The surface that concerns us lies on a BrnT family toxin from a Terriglobia bacterium: a stretch of beta strands and neighboring loops, where acidic side chains sit among hydrophobic ones. Our binder, a nanobody, is modelled over it. Nobody has measured binding here; all the structures and outcomes are computed predictions.

The target sequence: MNFDWDDANRKHVARHAIGQEEAEDALLIEPSEFELQDHDREDRGLCFGRSRRGRLLTVFYTVRRGKTRVVTAYDMTKEQQLLYFEGQ

The starting nanobody: QVQLVETGGGLVQAGGSLRLSCATSGFSVRSNYMGWYRQAPGKERELVASIRVLGYTNYADSVKGRFTISRDNAKNTISLEMNSLKPDDTAVYYCNIVGSGYRFRSNWGQGTQVTVSS

In silico complex, binder last:
């Protein structure tokens, strides 16, 4: 995956104390994935995954010009962790 | 009811090509992370190719540059183009959902046998 980072999305994930590398890891390391339908703008992927250090993350992403753009990321909720581990 | 039907396997000589197909029903390939797995005798089932919901593909190192996964949303199918086949590619090939649906869906197809002779 080639990633599309700028100040906007980097700052957005940083609000949740999430680094760029952690969000990237969650899209690559044992991901579970669902499609989000966004008829007004663009298709978005919802991904549950983990960082290389084991942090459990929810990542929303899109594809722009062949690059992966992280829209937002945050720590999985308890309910999301249940879904993630039941899917493993 | 979820069903997965793999076809297109056969016996080929090393260096040959095959195209596998996976017909799915009971869910949409458009909306799911899909993969091709293989299992050789005495080995664990391994993911060899996958296609993400938004179209990214990934391949095991052993098949990179030789295998291509594709998806046809209108036919609700995924395919695996296999080129430059090697004896080590001999296995039963399966398709399924990757990730959270995988374990809950314990619903593997019969698979399709690929045999590559030297």
């Amino acid at each position: 995956m080639n990633f599309d980072w700028d100040d906007a999305n980097r700052k957005h994930v940083a609000r949740h104390a999430i680094g760029q590398e952690e969000a990237e890891d969650a899209l690559l390391i044992e991901p579970s994935e669902f499609e989000l339908q966004d008829h007004d703008r663009e298709d978005r992927g919802l991904c549950f995954g983990r960082s290389r250090r084991g942090r459990l993350l929810t990542v929303f992403y899109t594809v722009r010009r062949g690059k992966t753009r992280v829209v937002t990321a945050y720590d999985m909720t308890k309910e999301q962790q249940l879904l993630y581990f039941e899917g493993q | 009811q979820v069903q997965l039907v793999e076809t297109g396997g056969g016996l080929v000589q090393a260096g040959g090509s095959l195209r596998l197909s996976c017909a799915t029903s009971g869910f949409s390939v458009r909306s799911n992370y899909m993969g091709w797995y293989r299992q050789a005798p005495g080995k664990e089932r391994e993911l060899v190719a996958s296609i993400r919901v938004l179209g990214y593909t990934n391949y095991a190192d052993s098949v990179k540059g030789r295998f291509t996964i594709s998806r046809d949303n209108a036919k609700n199918t995924i395919s695996l183009e296999m080129n430059s086949l090697k004896p080590d590619d001999t296995a039963v090939y399966y398709c399924n959902i990757v990730g959270s649906g995988y374990r809950f869906r314990s619903n593997w197809g019969q698979g399709t046998q690929v045999t590559v002779s030297s």

We number each chain sequentially, without an antibody scheme. At the start, the binder's CDR1 lies against target P31, E33 and E35. CDR2 reaches from E33 across the strands around R44 and Y61, and CDR3 meets S32.

## Mutant 1: S100D

We begin in CDR3 with S100D, which the calculation disfavors. The serine's backbone hydrogen-bonds to target S32, whereas the mutant cannot be placed reliably. Extra negative charge may suit this acidic surface poorly. We keep the starting design.

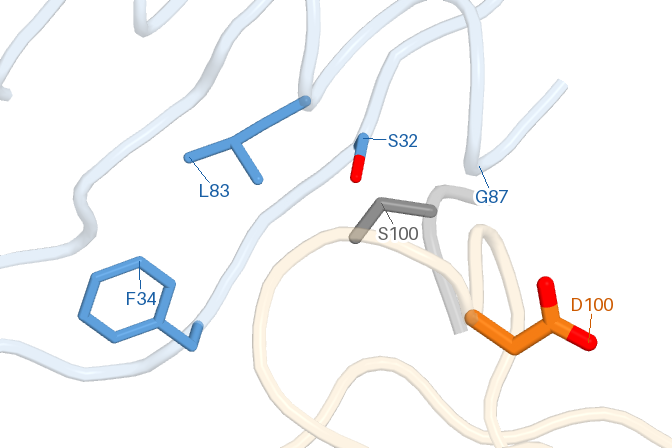
S100D near target S32, F34 and G87, with the old side chain gray, the new one orange and target residues blue. Only one of the repeated predictions is pictured each time, with dashes for its possible hydrogen bonds; some don't hold up in repeat predictions, and the text doesn't count them.

## Mutant 2: Y102Q

Y102Q, also in CDR3, is favored. The tyrosine only grazes target G87; the slimmer glutamine lies against E86, G87 and Q88 and hydrogen-bonds to the Q88 backbone. Binder S100 gains a bond to the target's Y84 backbone, while contacts around E35 reshuffle. A closer fit to the target's tail probably helps, and we carry Q102 forward.

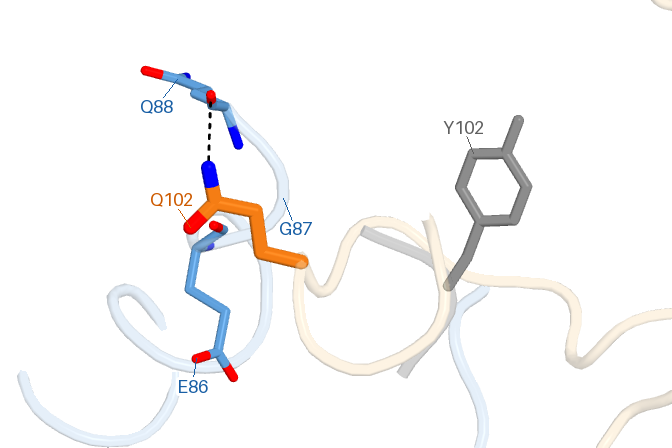
Y102Q by target E86, G87 and Q88, with the old binder laid onto the new pose.

## Mutant 3: S100P

The calculation favors S100P, making it the best design so far. Serine's hydrogen bonds to target S32, Y84 and G87 disappear, leaving proline resting against Y84. Proline restricts the backbone, so a stiffer loop may repay those losses.

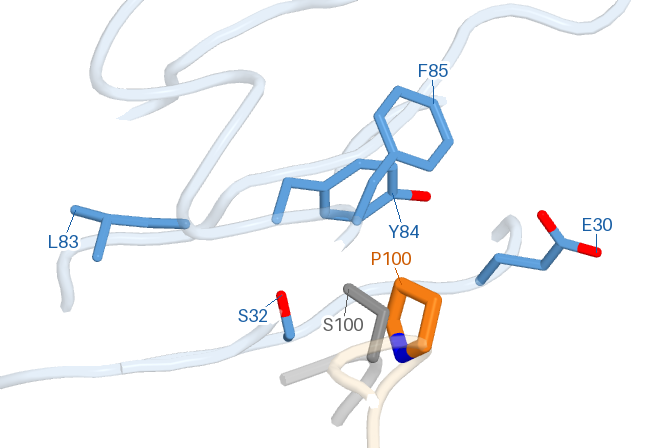
S100P beside target S32, Y84 and F85.

## Mutant 4: P100W

At the same position, P100W is strongly disfavored. Proline fits against target Y84, but with tryptophan no dependable complex emerges, perhaps because its large, rigid rings lack room. Proline stays.

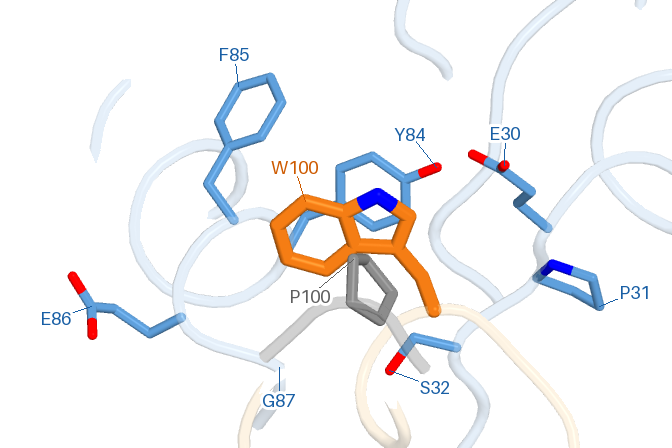
P100W among target E30, S32, Y84 and F85.

## Mutant 5: N32G and Y33H

In CDR1 we pair N32G with Y33H, and the result is disfavored. Histidine keeps tyrosine's contact with target P31 and E33 and adds hydrogen bonds to their backbones. Glycine gives up asparagine's light touch on F34 and Q88 and may loosen the loop. We cannot separate the changes, and neither is kept.

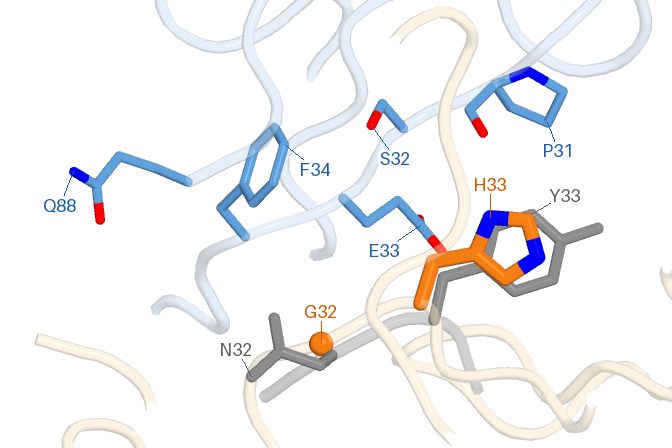
N32G and Y33H facing target P31, E33 and F34.

## Mutant 6: N32R, Y33F and V98I

Together, N32R and Y33F in CDR1 and V98I in CDR3 are strongly favored. Arginine settles against target F34, which asparagine only brushes. Phenylalanine preserves the ring contact with P31 and E33, and isoleucine, like valine, skims P31 and S32. Binder R103 also gains contact with target E86. The new packing is a plausible cause, but the credit belongs to the trio, and all three go forward.

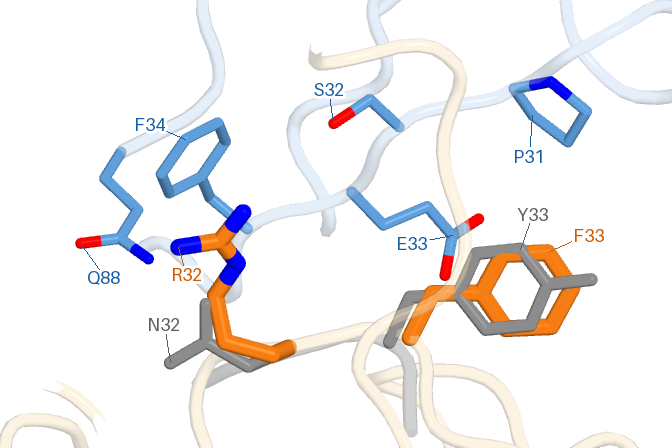
N32R and Y33F with target P31, E33, F34 and Q88.

## Mutant 7: L54T

Turning to CDR2, we find L54T strongly disfavored. Leucine nestles against target D43 to G45 and Y61 to V63; the mutant has no trustworthy placement. Threonine, shorter and more polar, probably cannot fill that site, so we retain leucine.

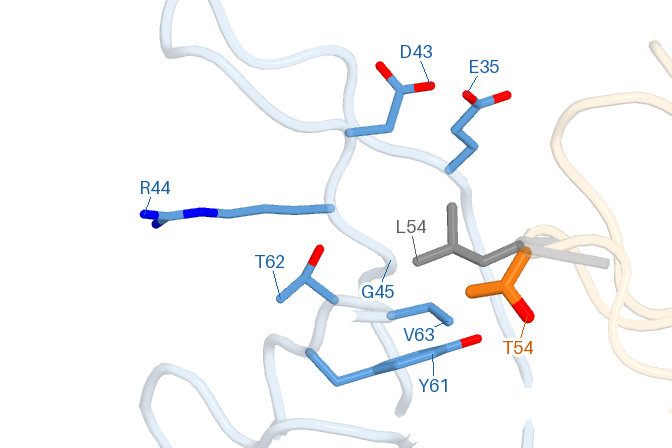
L54T laid onto the earlier design's pose, near target D43, R44, Y61 and V63.

## Mutant 8: G99A

G99A adds a methyl group to CDR3 and is disfavored. Either residue hardly meets target P31 and S32. Farther along, however, binder Q102 and R103 lose their backbone pairing with target F85 and E86, although R105 gains a bond to E86. The loop may need glycine's freedom to line up, and glycine remains.

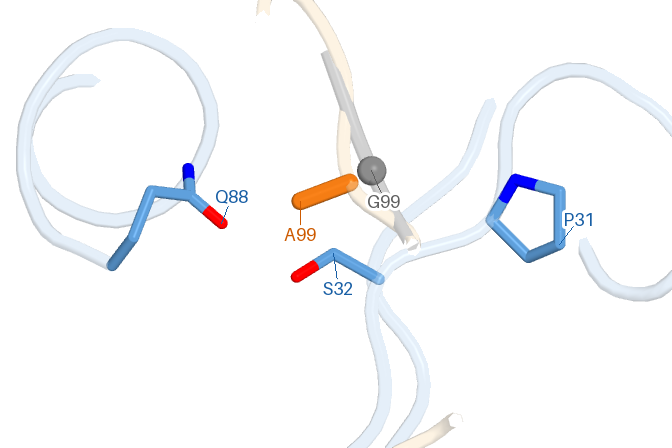
G99A near target P31, S32 and Q88.

## Mutant 9: F104H

The calculation is essentially indifferent to F104H in CDR3. Either ring rests on target G87, and new contacts elsewhere, with E33 and L36, bring no clear advantage. The best design so far keeps F104.

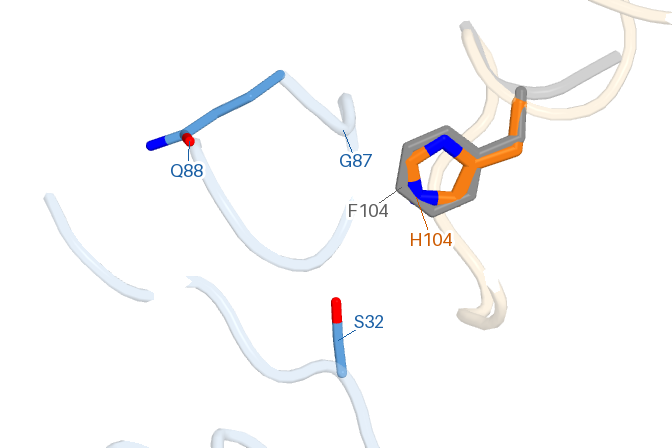
F104H beside target G87 and Q88.

## Mutant 10: L54R

Back in CDR2, L54R is heavily disfavored and set aside. Leucine's seat on the target strands gives way to an uncertain pose. Even with acidic D43 nearby, this site seems to prefer a compact hydrocarbon to a long, charged chain.

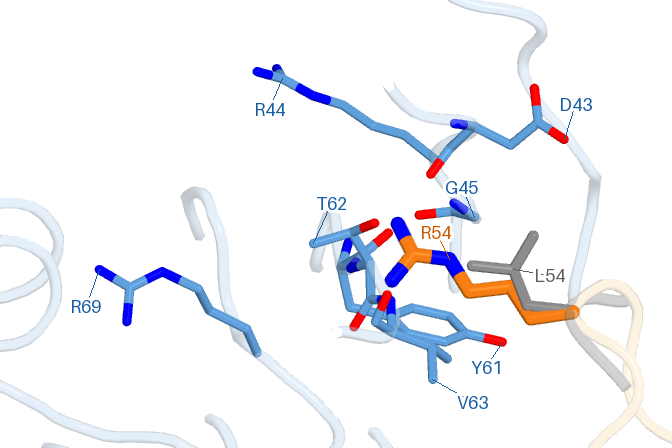
L54R laid onto the earlier design's pose, among target D43, R44, Y61 and R69.

## Mutant 11: P100K

P100K, in CDR3, comes out about level. Lysine keeps the contact with target Y84, reaches F85, forms a salt bridge with E30 and restores a backbone bond to S32. Those gains may merely offset losing proline's rigidity. We continue with proline.

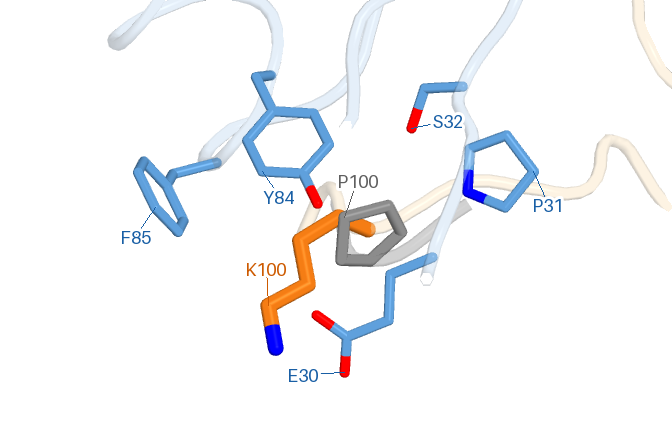
P100K with target E30, S32, Y84 and F85.

## Mutant 12: R52Q, P100I and Q102N

Combining R52Q in CDR2 with P100I and Q102N in CDR3 is strongly disfavored. Beforehand, R52 makes a salt bridge with target E33 and bonds to the L27 backbone, P100 meets Y84, and Q102 pairs with F85 and E86. Afterward, there is no convincing complex. The lost charge is one suspect, though any change could contribute, and we drop all three.

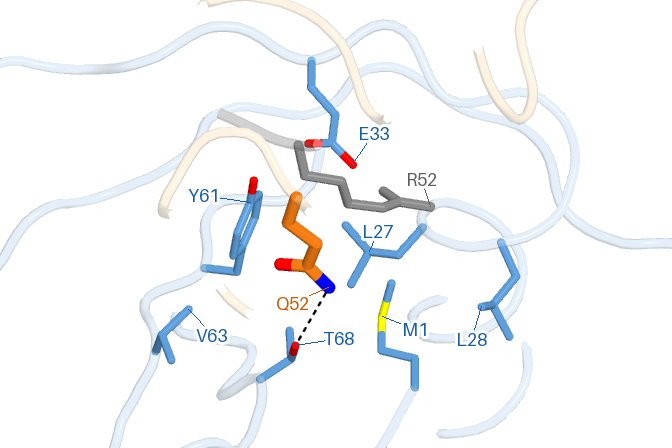
R52Q near target M1, L27 and E33.

## Mutant 13: L54I and Y56R

The calculation strongly disfavors the CDR2 pair L54I and Y56R. Leucine sits on the target strands and tyrosine against target M1, but the mutant's position is unresolved. Isoleucine's different branching or the exchange of a ring for a charge could be responsible. Neither goes forward.

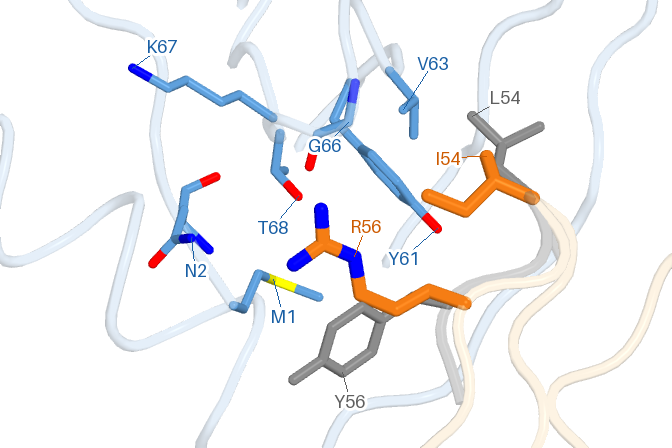
L54I and Y56R laid onto the earlier design's pose, by target M1, Y61, V63 and T68.

## Mutant 14: R32L

R32L, alone in CDR1, is disfavored by a wide margin. Leucine still lies against target F34, and the binder even adds contacts with T68 and Q88, so the contacts do not explain the drop. We hold on to arginine.

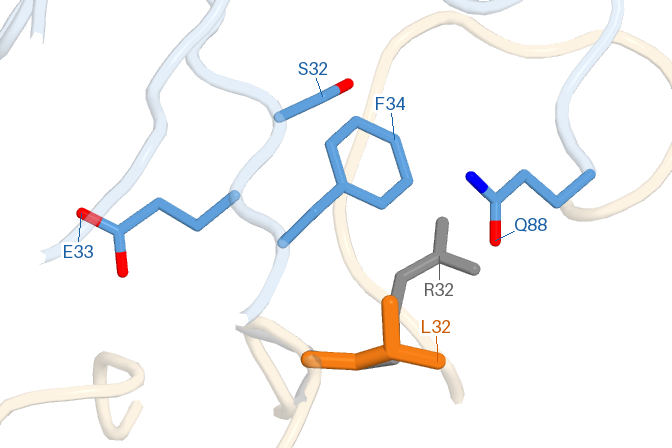
R32L facing target E33, F34 and Q88.

## Mutant 15: S31A, R52Y and F104L

With S31A, R52Y and F104L, one change in each CDR, the design is strongly disfavored. The original serine only brushes target E33 to E35, arginine pairs with E33, and phenylalanine covers G87. The mutant finds no reliable arrangement and is discarded. Suspicion again falls on losing R52, though that change is not isolated.

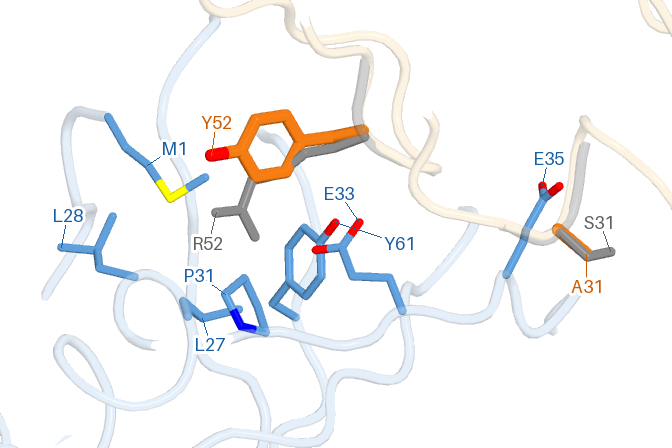
S31A and R52Y laid onto the earlier design's pose, near target L27, E33 and E35.

## Mutant 16: F104Y and R105K

F104Y and R105K, neighbors in CDR3, are favored, and we keep both. Tyrosine covers target G87 as phenylalanine does, and neither residue at 105 touches the target consistently. The contacts leave the gain unexplained.

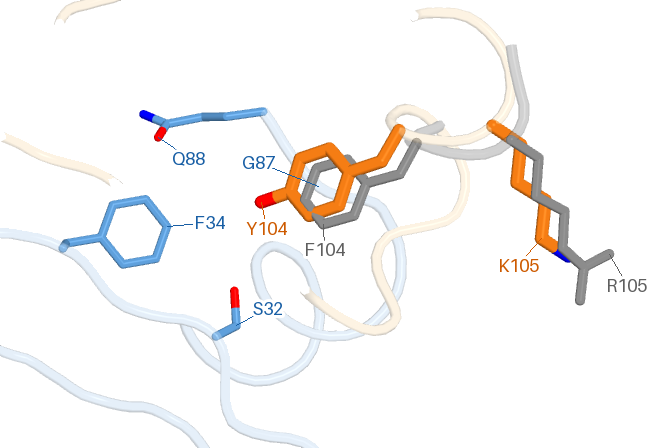
F104Y and R105K with target S32, F34, G87 and Q88.

## What this target wants

Mutant 16 is the best design overall, strongly favored over the start. It carries N32R, Y33F, V98I, S100P, Y102Q, F104Y and R105K, and its interface is predicted with confidence.

Its sequence: QVQLVETGGGLVQAGGSLRLSCATSGFSVRSRFMGWYRQAPGKERELVASIRVLGYTNYADSVKGRFTISRDNAKNTISLEMNSLKPDDTAVYYCNIIGPGQRYKSNWGQGTQVTVSS

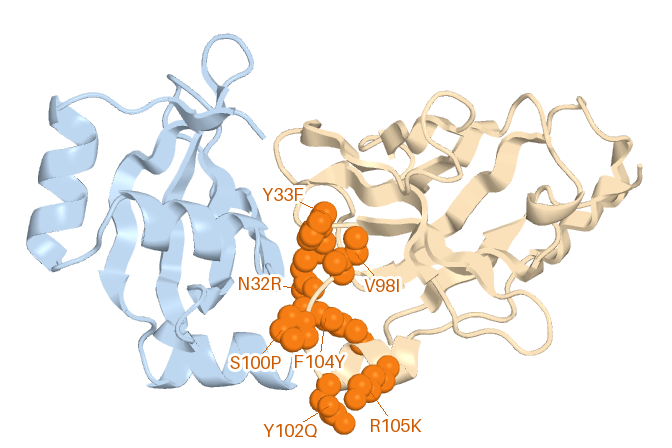
The final complex, with the target pale blue, the binder pale orange and side chains that differ from the start as orange spheres.

In CDR2, the predictions favor leucine at 54, seated by target R44 and Y61, over threonine or arginine. The favored designs also keep R52 paired with target E33, V53 along the same strand, and Y56 against M1, although none of these is tested alone.

In CDR1, they favor arginine over leucine at 32, against target F34, alongside an aromatic ring at 33 over P31 and E33.

In CDR3, they favor a loop that follows the target's tail: glycine at 99, proline or lysine at 100 against Y84, glutamine at 102, backbone pairing from 102 and 103 to F85 and E86, and a ring at 104 over G87. They argue against alanine at 99 and against aspartate or tryptophan at 100. Added contacts alone are a poor guide here, since several mutants gain them with no improvement in predicted binding.